Side-chain recognition between a nanobody and a Roadblock/LAMTOR2 protein

The target is a Roadblock/LAMTOR2 domain-containing protein from Methanocella: MLKRILSDLVKVEGVSAAAIVGRDGFIIEHVSNIQMDVDALGAMASTSVGTSEAMGIELSKGNFEQVLVELEKGPIMLSLVTGNEILAIVAEPGSNLGRIRYEVKKNKDRIAAAL

The starting binder is a nanobody, numbered sequentially along its chain: AVQLQASGGGFVQPGGSLRLSCAASGFTRPPRGMGWFRQAPGKEREFVSYIIMIIGITYYADSVKGRFTISRDNSKNTVYLQMNSLRAEDTATYYCAHFKKLTTYVTVSDVDYWGQGTQVTVSS

Here is the predicted structure of the unmutated complex.
Amino acid sequence: MLKRILSDLVKVEGVSAAAIVGRDGFIIEHVSNIQMDVDALGAMASTSVGTSEAMGIELSKGNFEQVLVELEKGPIMLSLVTGNEILAIVAEPGSNLGRIRYEVKKNKDRIAAAL
Amino acid sequence: AVQLQASGGGFVQPGGSLRLSCAASGFTRPPRGMGWFRQAPGKEREFVSYIIMIIGITYYADSVKGRFTISRDNSKNTVYLQMNSLRAEDTATYYCAHFKKLTTYVTVSDVDYWGQGTQVTVSS
Repeated sequence: MLKRILSDLVKVEGVSAAAIVGRDGFIIEHVSNIQMDVDALGAMASTSVGTSEAMGIELSKGNFEQVLVELEKGPIMLSLVTGNEILAIVAEPGSNLGRIRYEVKKNKDRIAAAL
Repeated sequence: AVQLQASGGGFVQPGGSLRLSCAASGFTRPPRGMGWFRQAPGKEREFVSYIIMIIGITYYADSVKGRFTISRDNSKNTVYLQMNSLRAEDTATYYCAHFKKLTTYVTVSDVDYWGQGTQVTVSS
């Protein structure tokens, strides 16, 4: 169940929200401990991935895997799960990015199986 | 079936204005990214403008910035292109497009559905 997997990710220290987003910006599923405009997250996350993917192609750096956006009020991490679905993690300032990256990697196959 | 129905083309003098529209139908979920390309005879189809439907963020080719404005009406799944200060170089067939994924670096390969096109002719 996607919602349970996302709930587990949000329990990781520092993680405020987790969402699965289609390449067209559609929110497939999300869990959040904070108020946020989920539709805006979906549209902007998919756009950021698409632009980053184009960068890889234009600069001959290969396929997109992940982008980290470092912001004053915490990072947003965007990862491909299946090639067509994006996992978006919204985190607090000072969160352990290594831990978050590990948890994302650990759960990618669970998410892919639930899609 | 997915259809993009474009209209609003025509003949106009330099400096004039036209407004194109494109209504989307047949999508299983609301269209997320729509825009316009154009093609003059003997040239490749080129990007004009693009809008992210849900949040209304817009993008423009450098050649049309400040002169063209894209907008949407989500209740009708329709996009519009207001073309002002038209020039002879704007003469082309204008194609409505739906994008299979969102990006700010837009090419023809990002388009999964095309409209039939509407002719814009700018001449004295």

The site joins a target loop, R23 to F26, with a helical surface that includes D39, A40, A43, M44, S46, T47, G50, T51, E53 and A54. The binder's CDR1 faces the loop, CDR2 lies near A43, and CDR3 reaches across loop and helix. All structures are models, and all effects on binding are computed from them rather than measured. Each mutant is compared with the parent sequence, the best design up to that point.

The first mutation is Y to K at position 105 in CDR3, where tyrosine rests against target A54 and E58 and hydrogen-bonds to the latter. The mutant shows essentially no change in predicted affinity, and Y105 stays. Lysine forms a salt bridge with E58, which may offset the lost ring contacts, while binder I54 settles against target D39.

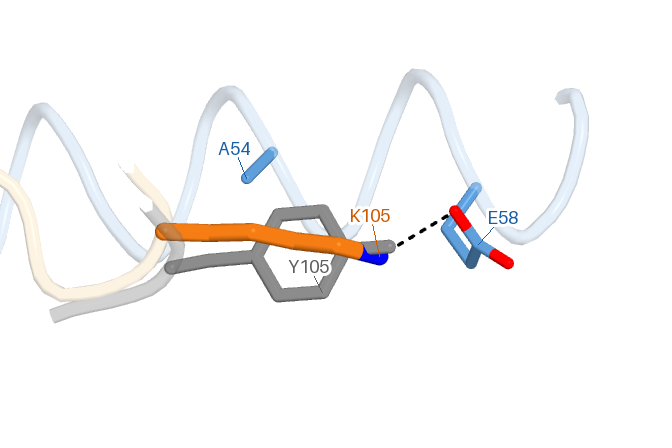
Y to K at position 105, with the old side chain gray, the new one orange, and target A54 and E58 blue. Throughout, dashed lines are the polar contacts of just the one model drawn; the text goes by what most predictions agree on, which may be fewer bonds.

The mutation I to T at position 54 alters a CDR2 residue that only grazes target D39. Predicted binding is stronger than that of the parent sequence, and T54 is carried forward. Threonine just reaches target A43; binder R32 gains contact with target G25, and binder I52 leaves target T47. A smaller, polar side chain may suit this lightly buried position.

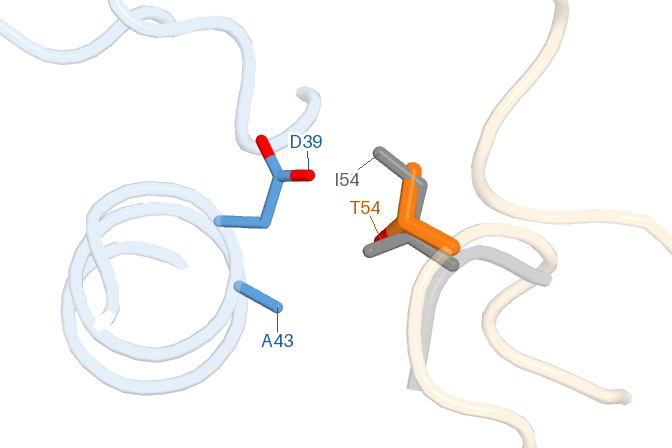
I to T at position 54, with target D39 and A43.

Next door, I to L at position 55 replaces a side chain lying against target D39 and A43. In terms of predicted binding, this is a step backward, and I55 stays. Leucine meets target A40, A43 and M44, and binder I52 and T54 gain packing too. The added contacts do not explain the loss, though isoleucine's shape may fit the helix better.

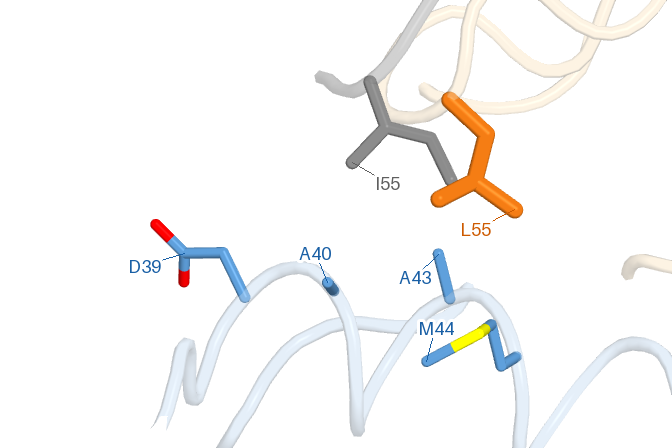
I to L at position 55, with target D39, A40, A43 and M44.

Consider L to W at position 102 in CDR3. Leucine sits against target D24, S46 and T47, and its backbone hydrogen-bonds to that of R23. Predicted affinity is sharply lowered, and the mutation is dropped. The mutant has no reliable pose, but the indole ring is plausibly too large for the space between loop and helix.

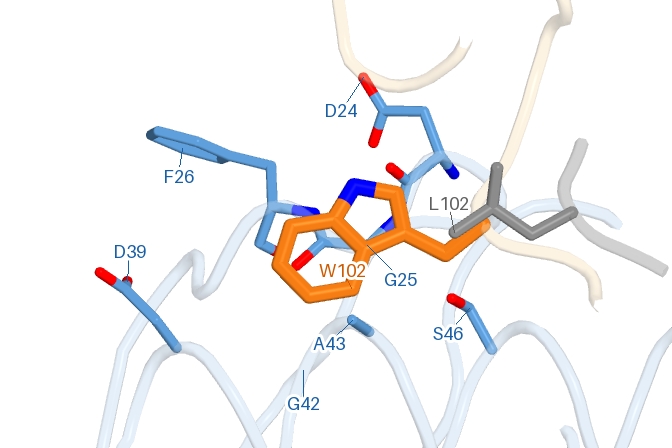
L to W at position 102, laid onto the parent sequence's pose, with target residues including D24, G25, A43 and S46.

The mutation L to V at position 102 puts a smaller residue in place of the same leucine, beside target D24, S46 and T47. Predicted affinity is greatly reduced, so L102 stays. Again the binder cannot be placed with confidence. Valine may be too short, which would mean that fit matters here beyond hydrophobicity alone.

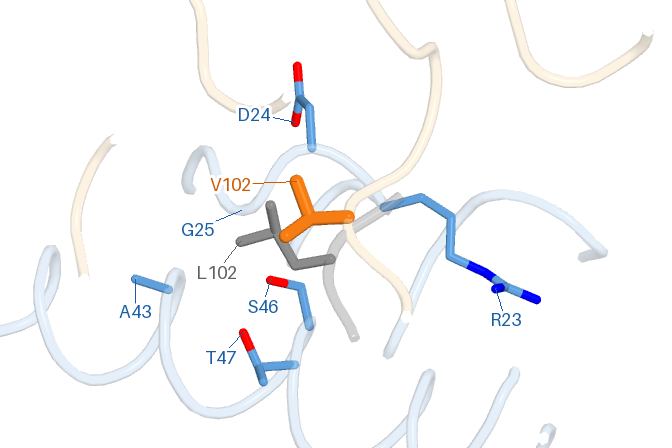
L to V at position 102, with target R23, D24, G25, A43, S46 and T47.

With T to V at position 103, a methyl replaces the hydroxyl of a residue that touches target G50 and hydrogen-bonds to the backbone of G50 and T51. This form is predicted to grip the target far less tightly and is set aside. Its pose is uncertain, but the two side chains are so alike in shape that lost hydrogen bonding is the likely cause.

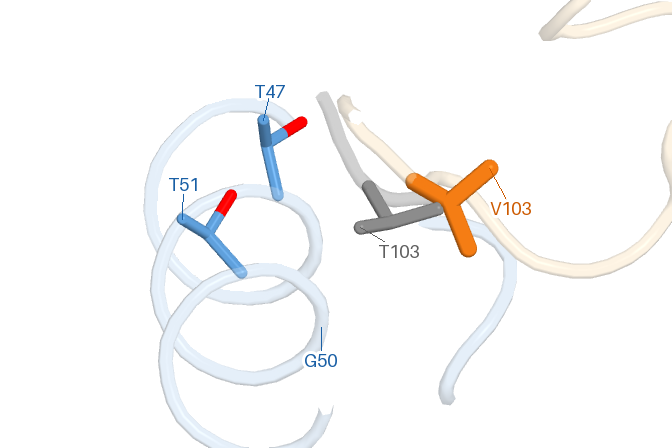
T to V at position 103, with target T47, G50 and T51.

In CDR1, R to L at position 29 replaces an arginine that forms a salt bridge with target D24 and leans on F26. The mutant shows a large loss in predicted affinity, and R29 stays. No dependable model of its contacts emerges. Leucine cannot pair with an aspartate, which probably contributes to the loss.

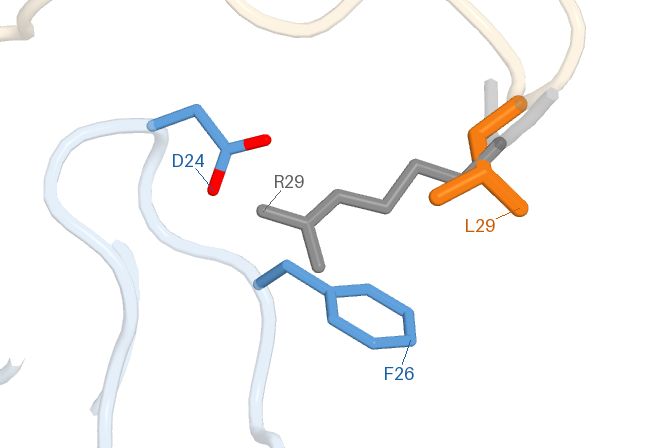
R to L at position 29, with target D24 and F26.

The mutation F to L at position 99 changes a CDR3 residue with no consistent target contact. Predicted binding is stronger than that of the parent sequence, and L99 is kept alongside T54. Leucine only brushes target D24, too little to explain the gain; it may instead help shape CDR3.

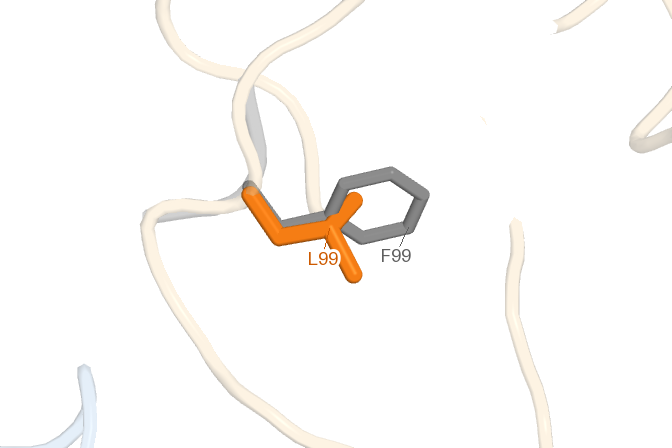
F to L at position 99, with no target residue close enough to draw.

On this background comes I to L at position 55 again, with isoleucine still against target D39 and A43. For predicted binding it is a long step backward, and I55 remains. Leucine touches target A40 and A43. Both leucine mutants lose the D39 contact, suggesting that the position of the side chain's branch matters.

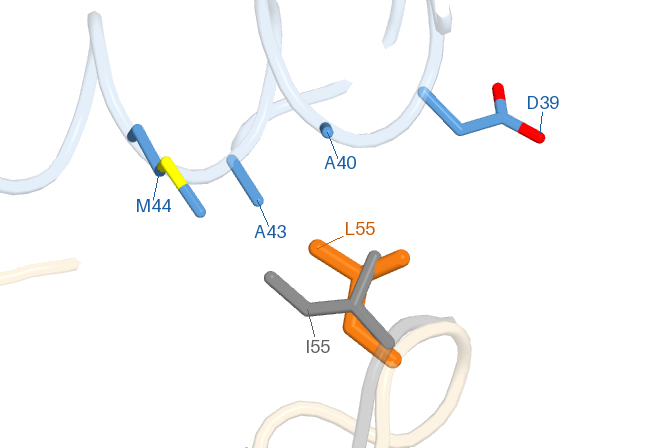
I to L at position 55 in the L99 background, with target D39, A40, A43 and M44.

Consider Y to V at position 105, where tyrosine still contacts target A54 and hydrogen-bonds to E58. Predicted affinity is neither clearly raised nor lowered, and Y105 stays. Valine keeps only the A54 contact, and binder T103 loses its hydrogen bond to the backbone of target T51. Contact with E58 thus appears dispensable.

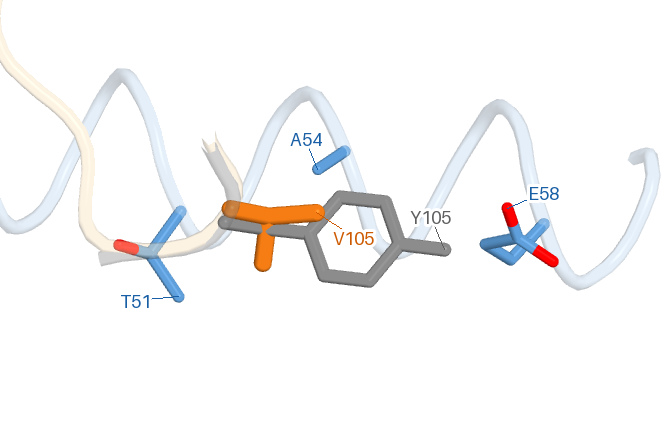
Y to V at position 105, with target T51, A54 and E58.

The mutation K to F at position 101 replaces a CDR3 lysine that forms a salt bridge with target E53 while lying against the similarly charged R23. Predicted affinity is much reduced, and K101 is retained. Phenylalanine still touches R23, but the salt bridge is gone and binder L102 loses contact with target A43. Pairing with E53 seems to outweigh any repulsion from R23.

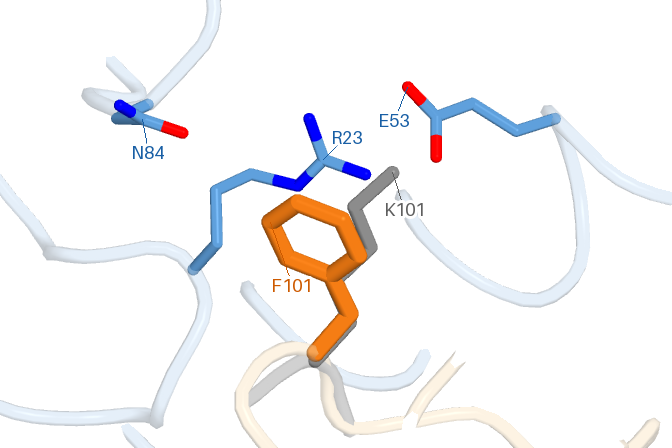
K to F at position 101, with target R23, E53 and N84.

In CDR1, R to V at position 32 shortens a side chain resting on target G25 and F26. This form is predicted to grip the target more tightly and becomes the parent sequence. Valine keeps both contacts, while binder P30 now meets F26 and binder L102 meets G25, although binder T103 loses its bond to the target T51 backbone. A compact hydrophobic residue may let its neighbours close around the target loop.

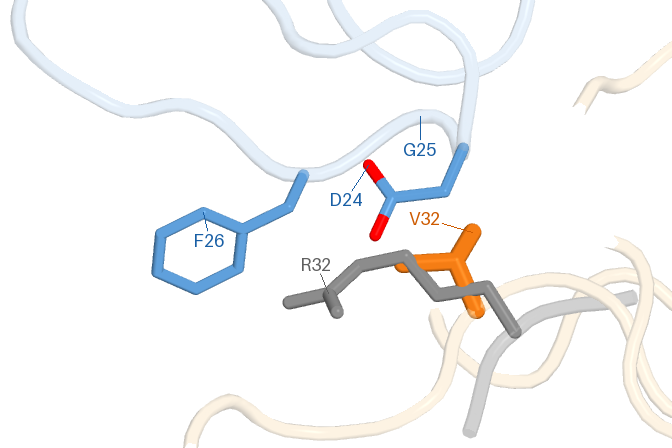
R to V at position 32, with target D24, G25 and F26.

The mutation L to H at position 102 replaces a leucine now nestled among target D24, G25, A43, S46 and T47, with its backbone bonded to R23. The mutant shows a large loss in predicted affinity and is dropped. Histidine hydrogen-bonds to the D24 backbone and touches D24, S46 and T47, but gives up R23, G25 and A43. As with tryptophan and valine, a poor match to a leucine-shaped space is the likely reason.

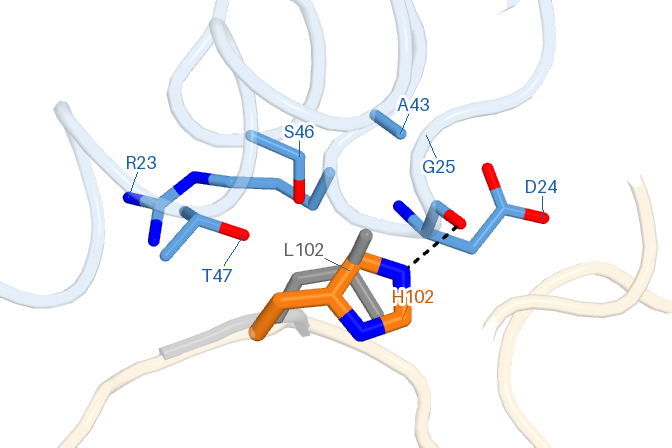
L to H at position 102, with target R23, D24, G25, A43, S46 and T47.

The mutation T to I at position 54 restores the starting residue where threonine now lies against target D39. Predicted binding is weaker than that of the parent sequence, so T54 stays. Isoleucine also touches D39, and binder I57 gains packing with target M44. The contacts offer no clear cause, but both comparisons at this position fit a preference for a polar group near the aspartate.

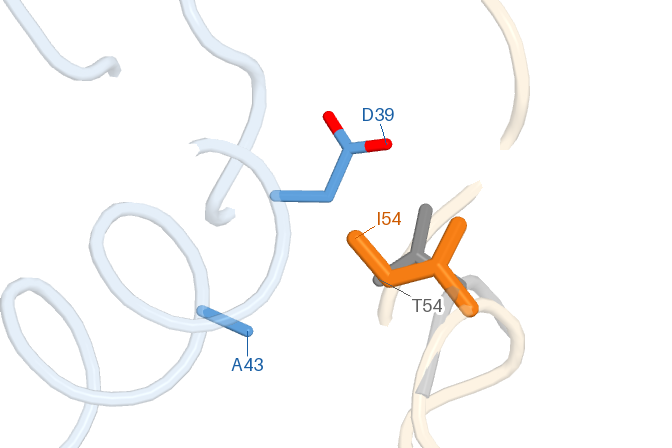
T to I at position 54, with target D39 and A43.

With L to V at position 99, a shorter side chain replaces the leucine that skims target D24. In terms of predicted binding, this is a major setback, and L99 stays. The mutant yields no trustworthy pose. Since leucine outranks both a larger and a smaller residue, its role may be to support the conformation of CDR3.

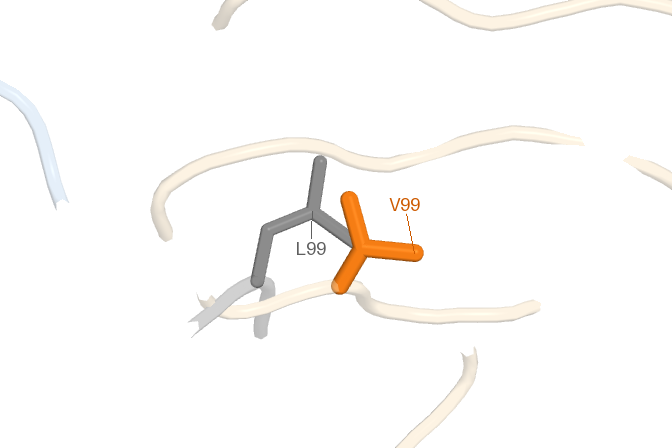
L to V at position 99, with no target residue close enough to draw.

Consider I to R at position 57, a CDR2 residue in marginal contact with target M44. Predicted affinity is about the same, and I57 stays. Arginine makes equally little contact with M44, so the position probably lies at the rim of the interface.

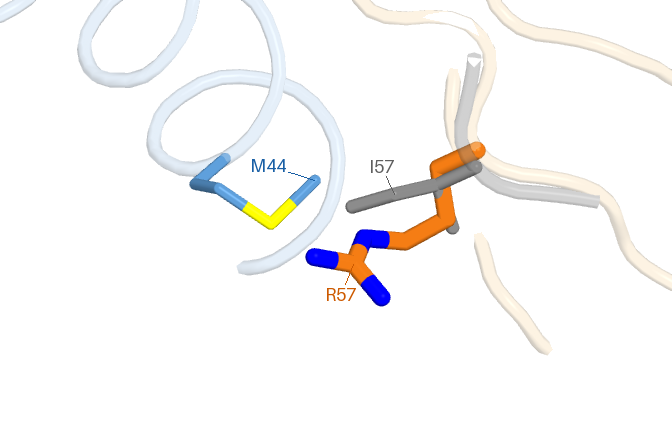
I to R at position 57, with target M44.

The best design combines R to V at position 32, I to T at position 54 and F to L at position 99. It has a confidently modelled interface and is predicted to bind far better than the starting binder: AVQLQASGGGFVQPGGSLRLSCAASGFTRPPVGMGWFRQAPGKEREFVSYIIMTIGITYYADSVKGRFTISRDNSKNTVYLQMNSLRAEDTATYYCAHLKKLTTYVTVSDVDYWGQGTQVTVSS

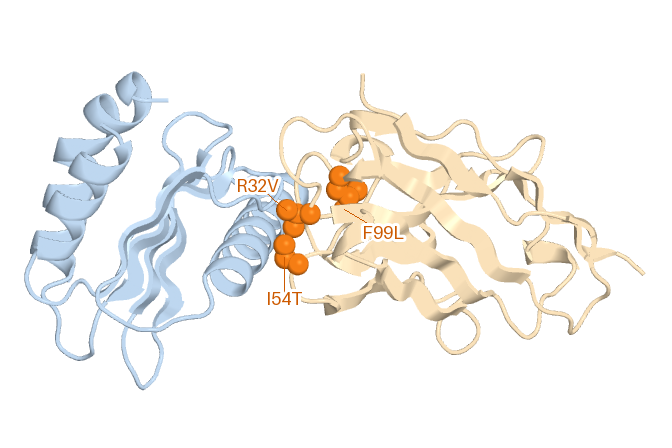
The whole final complex, with the target pale blue, the binder pale orange, and the changed side chains V32, T54 and L99 as orange spheres.

The predictions favor a binder anchored by CDR3. Position 102 wants leucine between the target's loop and helix, position 101 a positive side chain for target E53, and position 103 a small hydroxyl-bearing residue beside target G50. Binder K100 and T104 add hydrogen bonds to target D24 and T51, though neither is varied here. In CDR1, the favored arrangement is arginine at 29 for target D24 and a compact valine at 32 over G25 and F26. CDR2 does best with polar threonine at 54 and isoleucine at 55 against the helix, and leucine is preferred at CDR3 position 99 despite scant contact.

Binder positions 57 and 105 tolerate the substitutions tried. The predictions argue against removing the charges at 29 and 101 or the hydroxyl at 103, shifting the branch at 55, and changing the size or shape of the leucines at 99 and 102.